The target was the molybdopterin synthase sulfur carrier subunit from Thermodesulfobacteriota.

Target sequence: MGLLFMALKVFLSSTLRKYYPGYESSAGIDFHLEEGTSVAALLRNLKIPQKWVKIVMVDGVNAAFDHPLEGNERVAFFPPVGGG

Starting nanobody, numbered sequentially along the chain: QVQLVESGGGLVQTGGSLRLSCAASGRTSSIKNMGWFRQAPGKEREFVSSILLGIDMTFYANSVKGRFTISRDNAKNTVYLQMNSLKAEDTAVYYCAAARRILINGLRPEYYDYWGQGTQVTVSS

Here is the predicted structure of the unmutated complex.
């Protein structure tokens, strides 16, 4: 089996967009990761400090930072309230 | 429309260096990633390196890590590939590519919207 996966799409809310100048909410970020990579590892690869992320949504469902990803999801990150 | 023009290819001996340039023109504000692919005779086009322009995050194929460096000139829409310690295996046509989407590990040619004509790099012993 090839390890080629559909790109995981990452969406950033509010002040998190500052980490990616030129970010466009309609497109998000296409990320190619290996199956089983955690949400925390995804954030490390995106170079976004985990402390600035309050809510994680995976395919519309709230998820923990240790949630394993398959590599085809839509993942949204939201910052703390009042931090931004 | 975006046009990409490569330059800097040529003939070099094993162990030598070359610097490739890729100049982008046209509607360049839409470009989020630029990178390099290469294709040797009888092989499929393969990923070499890319850069995410907004934050200068760089990516490299394992076969070129430590030998090749991608960089860019912010004042010009130009991306460079510095190729050091060249090997016979690096012989290929090198293509510049650009994408309108932000790509992390954009290894597949299908994710790139614009392509240059290619520049030949030949490494001889």
């Amino acid at each position: 089996m090839g390890l080629l996966f559909m790109a995981l799409k990452v969406f950033l809310s509010s002040t998190l967009r500052k980490y990616y100048p030129g970010y466009e909410s309609s497109a998000g970020i296409d990320f190619h990761l290996e199956e089983g990579t955690s949400v925390a590892a995804l954030l490390r690869n995106l170079k976004i400090p985990q402390k600035w992320v309050k809510i994680v949504m995976v395919d519309g469902v709230n998820a923990a930072f240790d949630h394993p990803l398959e590599g085809n999801e839509r993942v949204a990150f939201f910052p703390p309230v009042g931090g931004g | 429309q975006v046009q990409l023009v490569e330059s800097g290819g040529g003939l070099v001996q094993t162990g030598g260096s070359l610097r490739l340039s890729c100049a982008a023109s046209g509607r360049t504000s839409s470009i989020k990633n630029m990178g390099w692919f290469r294709q040797a005779p009888g092989k499929e086009r393969e990923f070499v390196s890319s850069i995410l322009l907004g934050i200068d995050m760089t990516f490299y194929a394992n076969s070129v890590k430590g030998r090749f460096t991608i960089s860019r000139d912010n004042a010009k829409n130009t991306v460079y590939l510095q190729m050091n310690s060249l090997k016979a295996e690096d012989t290929a046509v090198y293509y510049c590519a650009a994408a309108r989407r932000i790509l992390i590990n954009g290894l597949r040619p299908e994710y790139y919207d614009y392509w240059g004509q290619g520049t030949q790099v030949t490494v001889s012993s």

All structures, and all judgments of whether binding rose, fell or held, were computed rather than measured.

The first mutant was I102V + G106N, in the binder's CDR3. I102 lay against target Y20 and I29 and made a backbone hydrogen bond with target D30, while G106 only grazed target H32. The pair was predicted to impair binding, so the starting design remained the incumbent. No reliable bound structure emerged, and the effects of the two substitutions could not be separated.

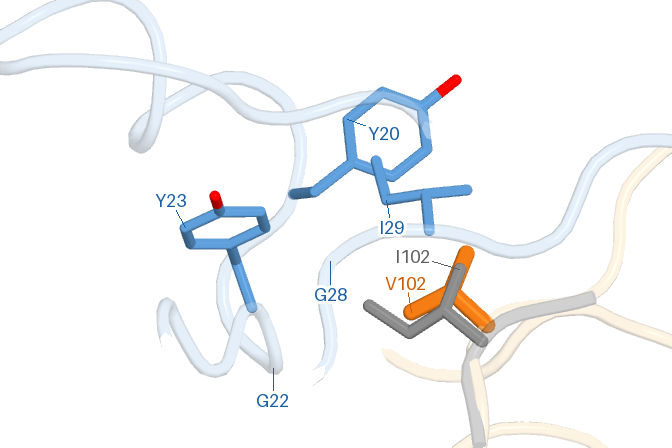
I102V near target Y20, Y23 and I29, with the old side chain in gray, the new one in orange and target residues in blue. Each close-up shows one of several predicted models, with close polar atoms joined by dashes; the text goes by what most predictions agree on, which may be fewer bonds.

M57R + Y111P changed a CDR2 methionine that rested on target K47 and a CDR3 tyrosine that packed against and hydrogen-bonded to target H32. This mutant was predicted to improve binding greatly and became the incumbent. R57 hydrogen-bonded to the side chain and backbone of target N45 and still touched K47, despite their like charges. P111 made no consistent contact, and binder R101 stopped packing against target A27. The bonds to N45 may have outweighed these losses, or proline may have stiffened the loop, but neither substitution was tested alone.

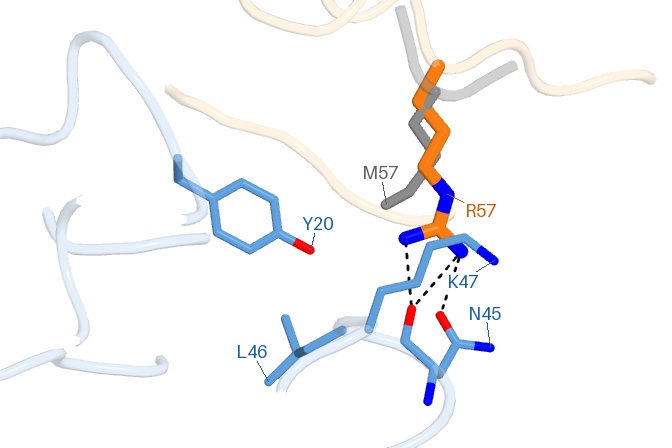
M57R beside target Y20, N45, L46 and K47.

I102V was then made by itself. In the incumbent, I102 touched target Y20, Y23 and I29 and kept its backbone bond to D30. Valine was predicted to impair binding severely and was dropped. The nanobody could not be placed with confidence, suggesting that a side chain just one carbon smaller no longer filled this hydrophobic patch.

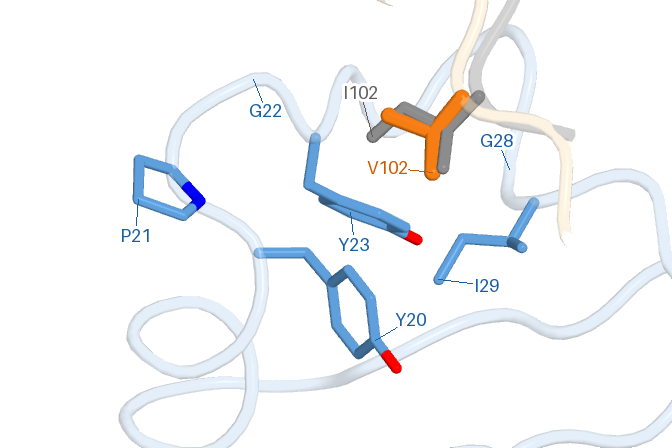
I102V among target Y20, P21, Y23 and I29.

G106L added a side chain at a CDR3 position that had no persistent contact with the target. It was predicted to improve binding and was carried forward. L106 reached target F5, A7, D30 and H32. Binder I104 also gained packing against target I29, and binder N105 against target H32, while binder R57 lost its contact with the like-charged target K47. Leucine probably helped by covering a partly nonpolar surface that glycine had left open.

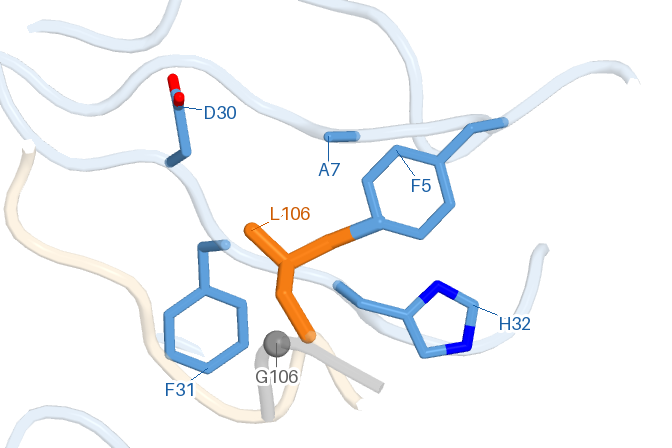
G106L with target F5, A7, D30 and H32.

I104R replaced a CDR3 isoleucine that sat against target Y20, I29 and F31, its backbone hydrogen-bonded to those of D30 and H32. The prediction was a large impairment of binding, and the incumbent stood. There was no dependable model of the complex. A long, charged side chain was likely hard to bury among these hydrophobic neighbors.

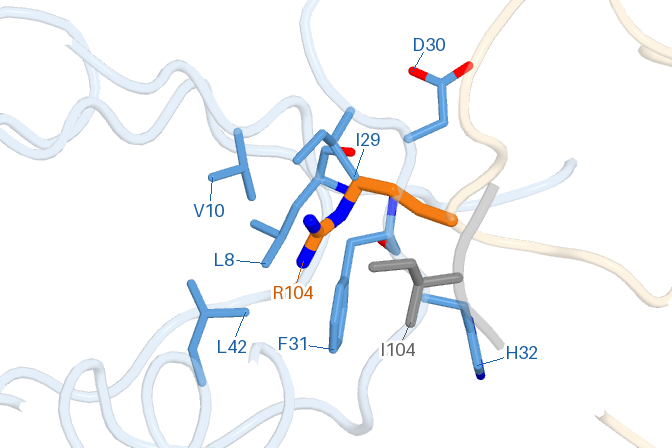
I104R laid onto the incumbent's pose, with target L8, V10, I29, F31 and L42.

L106Y exchanged the leucine lying across target F5, A7, D30 and H32 for an aromatic residue. It was predicted to impair binding sharply, so leucine stayed. Y106 kept A7 and H32 but lost F5 and D30. Binder N105 also came away from target H32, and binder R57 was again close to target K47. The broad, rigid ring seems to have fitted this surface less well than a branched aliphatic chain.

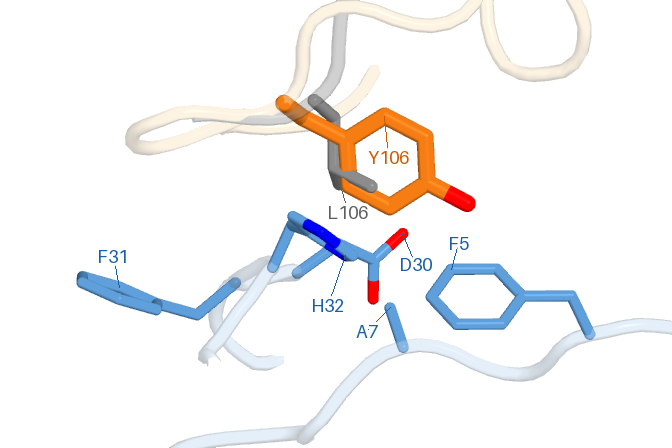
L106Y beside target F5, A7, D30 and H32.

I104Y put tyrosine where isoleucine met target Y20, I29 and F31. Predicted binding was greatly impaired, and the mutant was set aside. Y104 preserved the backbone bonds and the F31 contact and added a hydrogen bond to the backbone of target N45. However, it lost Y20 and I29, and binder R57 lost its bonds to N45. The new bond apparently could not repay what the larger ring disrupted.

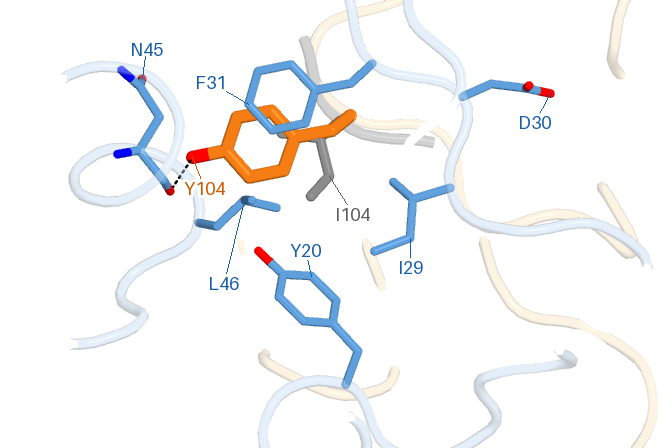
I104Y with target Y20, I29, F31 and N45.

I104M + L106K altered both the isoleucine on target Y20, I29 and F31 and the leucine on target F5, A7, D30 and H32. Together they were predicted to impair binding heavily, and neither was kept. No trustworthy pose was found. Methionine's flexibility, lysine's charge on a partly nonpolar surface, or both could have been responsible.

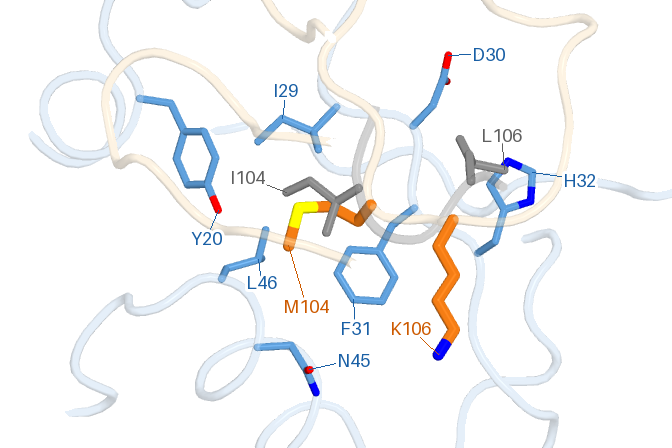
I104M + L106K near target Y20, I29, D30, F31 and H32.

R101E + R108S removed two CDR3 arginines. R101 formed a salt bridge with target D30, touched A27 and hydrogen-bonded to its backbone, and lay near the positive K9. R108 rested on target F5. This mutant was predicted to impair binding greatly and was discarded. Its contacts could not be established. Glutamate might have suited K9, but repulsion from D30 plausibly mattered more, and removing the side chain on F5 may have added to the cost.

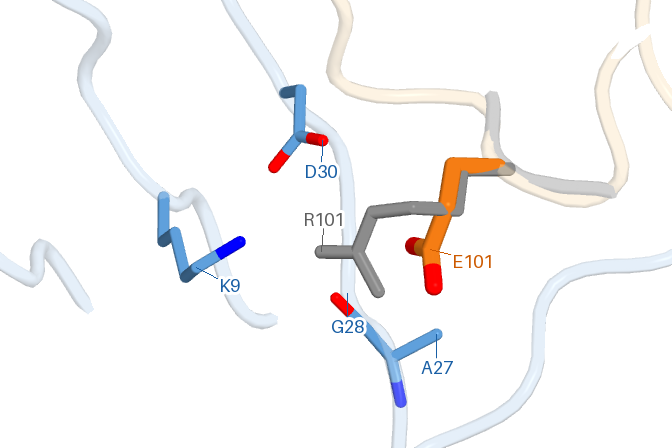
R101E superimposed on the incumbent's pose, with target K9, A27, G28 and D30.

G54P + N105H changed a CDR2 glycine that just brushed target P21 and a CDR3 asparagine that touched target H32. The combination was predicted to improve binding and became the incumbent. P54 now packed against P21, while H105 kept H32, reached target F31 and hydrogen-bonded to target N45. Proline may have supplied nonpolar contact and a steadier loop, and histidine offers a ring that can both pack and hydrogen-bond. Their separate contributions were unknown.

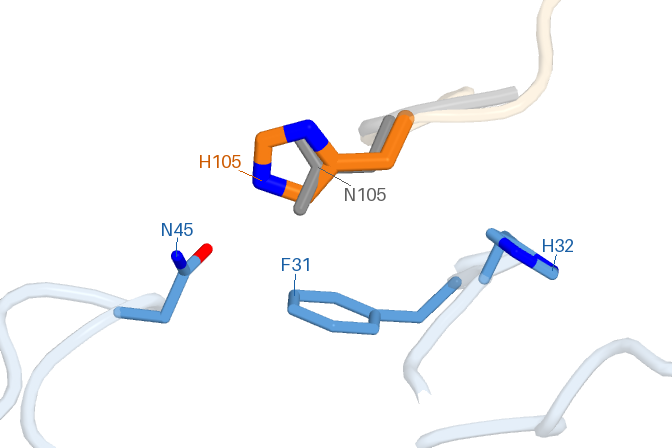
N105H beside target F31, H32 and N45.

L103Q placed an amide where a CDR3 leucine leaned on target D30. It was predicted to impair binding, and leucine was retained. Q103 still touched D30 and even gained a hydrogen bond to it, so the contacts did not explain the result. Such a bond may be worth little when it has to compete with water.

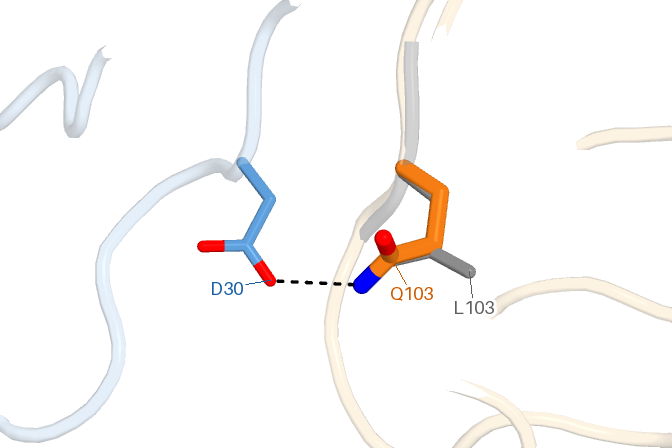
L103Q next to target D30.

I104L swapped the isoleucine against target Y20, I29 and F31 for its isomer. The change was predicted to impair binding and was not adopted. L104 kept the same packing partners and backbone bonds, and the only contact lost was between binder R108 and target F5. The cause was unclear, though moving the side chain's branch point may have subtly altered the fit or the loop's shape.

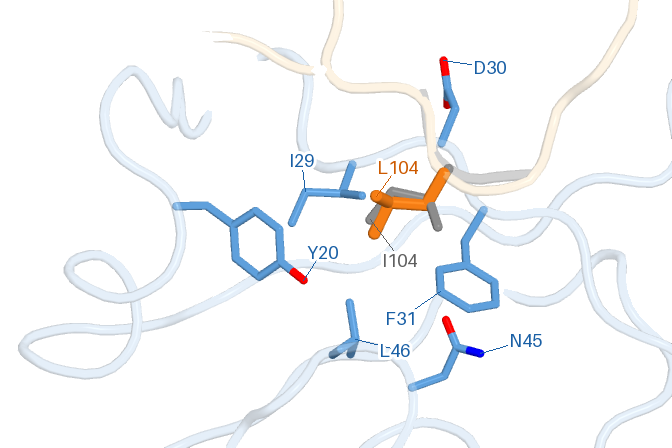
I104L among target Y20, I29, D30 and F31.

I104H offered an imidazole ring to the same isoleucine's partners, target Y20, I29 and F31. A severe impairment of binding was predicted, leaving the incumbent in place. The bound arrangement was uncertain. Histidine was probably too polar and too flat for a site that appeared to select for shape as well as hydrophobicity.

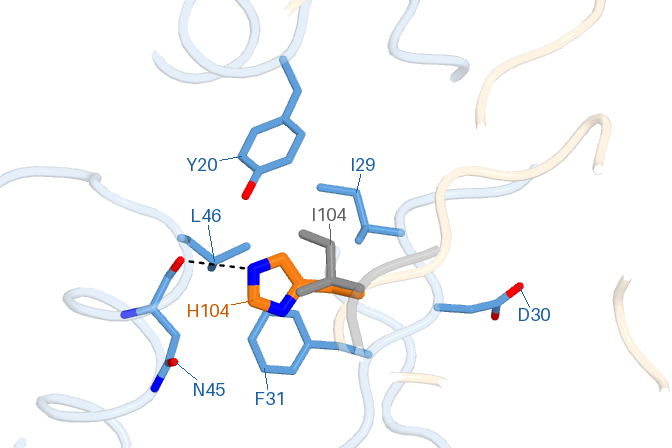
I104H with target Y20, I29, F31 and L46.

R101P + I102V changed the arginine bonded to target D30 and A27 along with the isoleucine on target Y20, Y23 and I29. The pair was predicted to impair binding strongly and was rejected. It gave no credible complex. Proline could not form the salt bridge and might have distorted the backbone, but valine alone had already been very costly, so proline's share could not be judged.

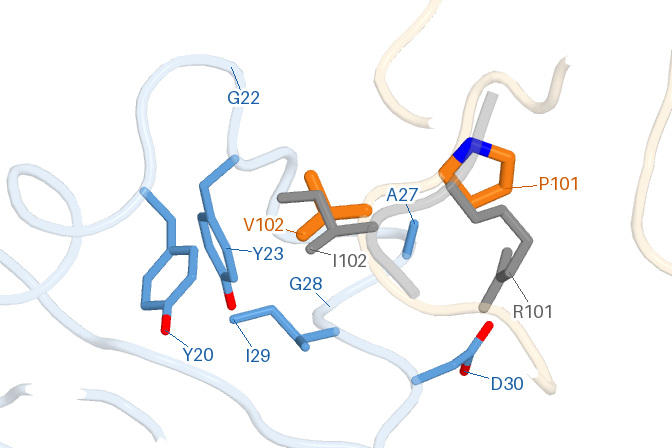
R101P + I102V laid onto the incumbent's pose, with target Y20, Y23, A27, I29 and D30.

I102V + P111A shortened the isoleucine on target Y20, Y23 and I29 and replaced a proline that only skimmed target F5. Binding was predicted to be greatly impaired, and both original residues stayed. Again the nanobody had no well-defined placement. This had happened with every mutant containing V102, which pointed to valine as the likely cause and revealed little about alanine.

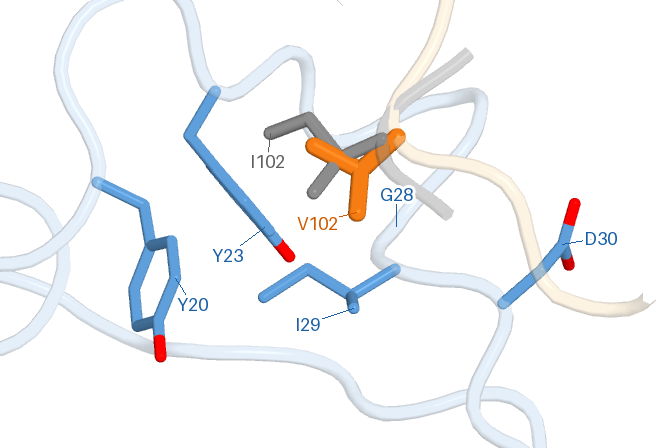
I102V overlaid on the incumbent's pose, with target Y20, Y23, I29 and D30.

R101H replaced only the arginine that paired with target D30, bonded to the A27 backbone and lay near K9. It was predicted to impair binding severely and was not kept. No reliable contacts could be read from the model. Histidine is shorter and mostly neutral, so it probably could not reproduce arginine's reach or its salt bridge.

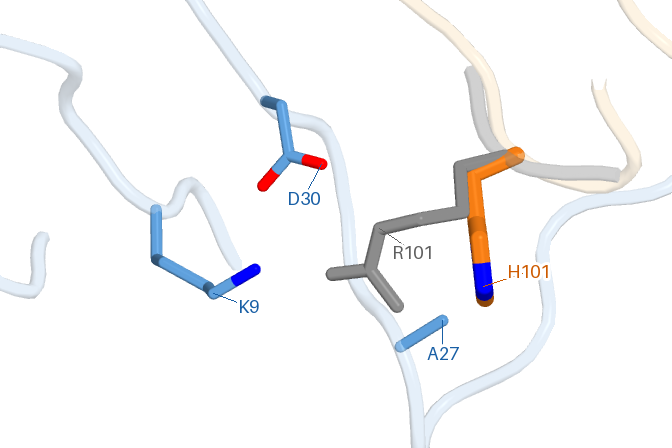
R101H laid onto the incumbent's pose, with target K9, A27 and D30.

The best design overall carried G54P + M57R + N105H + G106L + Y111P. It was predicted to bind far better than the starting nanobody, and its interface was modelled with confidence.

Final sequence: QVQLVESGGGLVQTGGSLRLSCAASGRTSSIKNMGWFRQAPGKEREFVSSILLPIDRTFYANSVKGRFTISRDNAKNTVYLQMNSLKAEDTAVYYCAAARRILIHLLRPEPYDYWGQGTQVTVSS

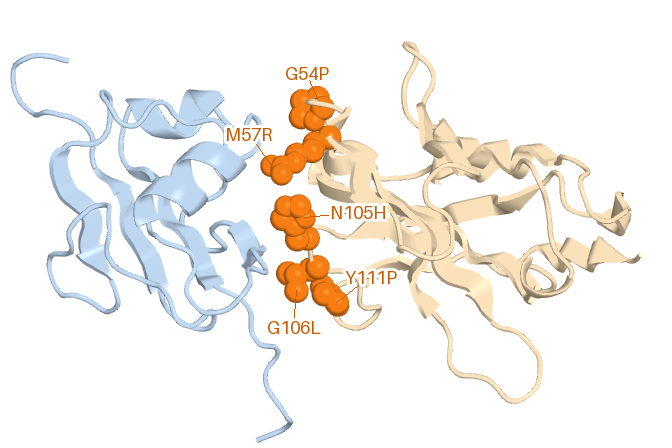
The whole final complex, with the target in pale blue, the binder in pale orange and side chains that differ from the start as orange spheres.

The predictions favored a binder whose CDR3 ran along target residues 29 to 32, with the backbone at binder positions 102 and 104 hydrogen-bonded to that stretch at D30 and H32. Isoleucine was preferred at both positions, facing the target's hydrophobic Y20, Y23, I29 and F31. Arginine at 101 supplied the charge and reach for target D30 and A27. Leucine was preferred at 103, against target D30, and at 106, over target A7, D30 and H32.

Around this core, the favored design had a proline at 54 against target P21, hydrogen-bonding side chains at 57 and 105 directed at target N45, and a proline at 111, although each was supported only as part of a pair. Binder K32 formed a salt bridge with target E24, binder L52 and I55 covered target Y20, and binder R108 and E110 touched target F5, but none of these was tested individually.

The predictions argued against shortening 102, giving up arginine at 101, or putting glutamine at 103 or tyrosine at 106. They also disfavored charged or aromatic side chains at 104, where even leucine fell short. They favored keeping the closely fitted aliphatic core and adding contacts at its edges, and an extra hydrogen bond did not make up for replacing a core side chain.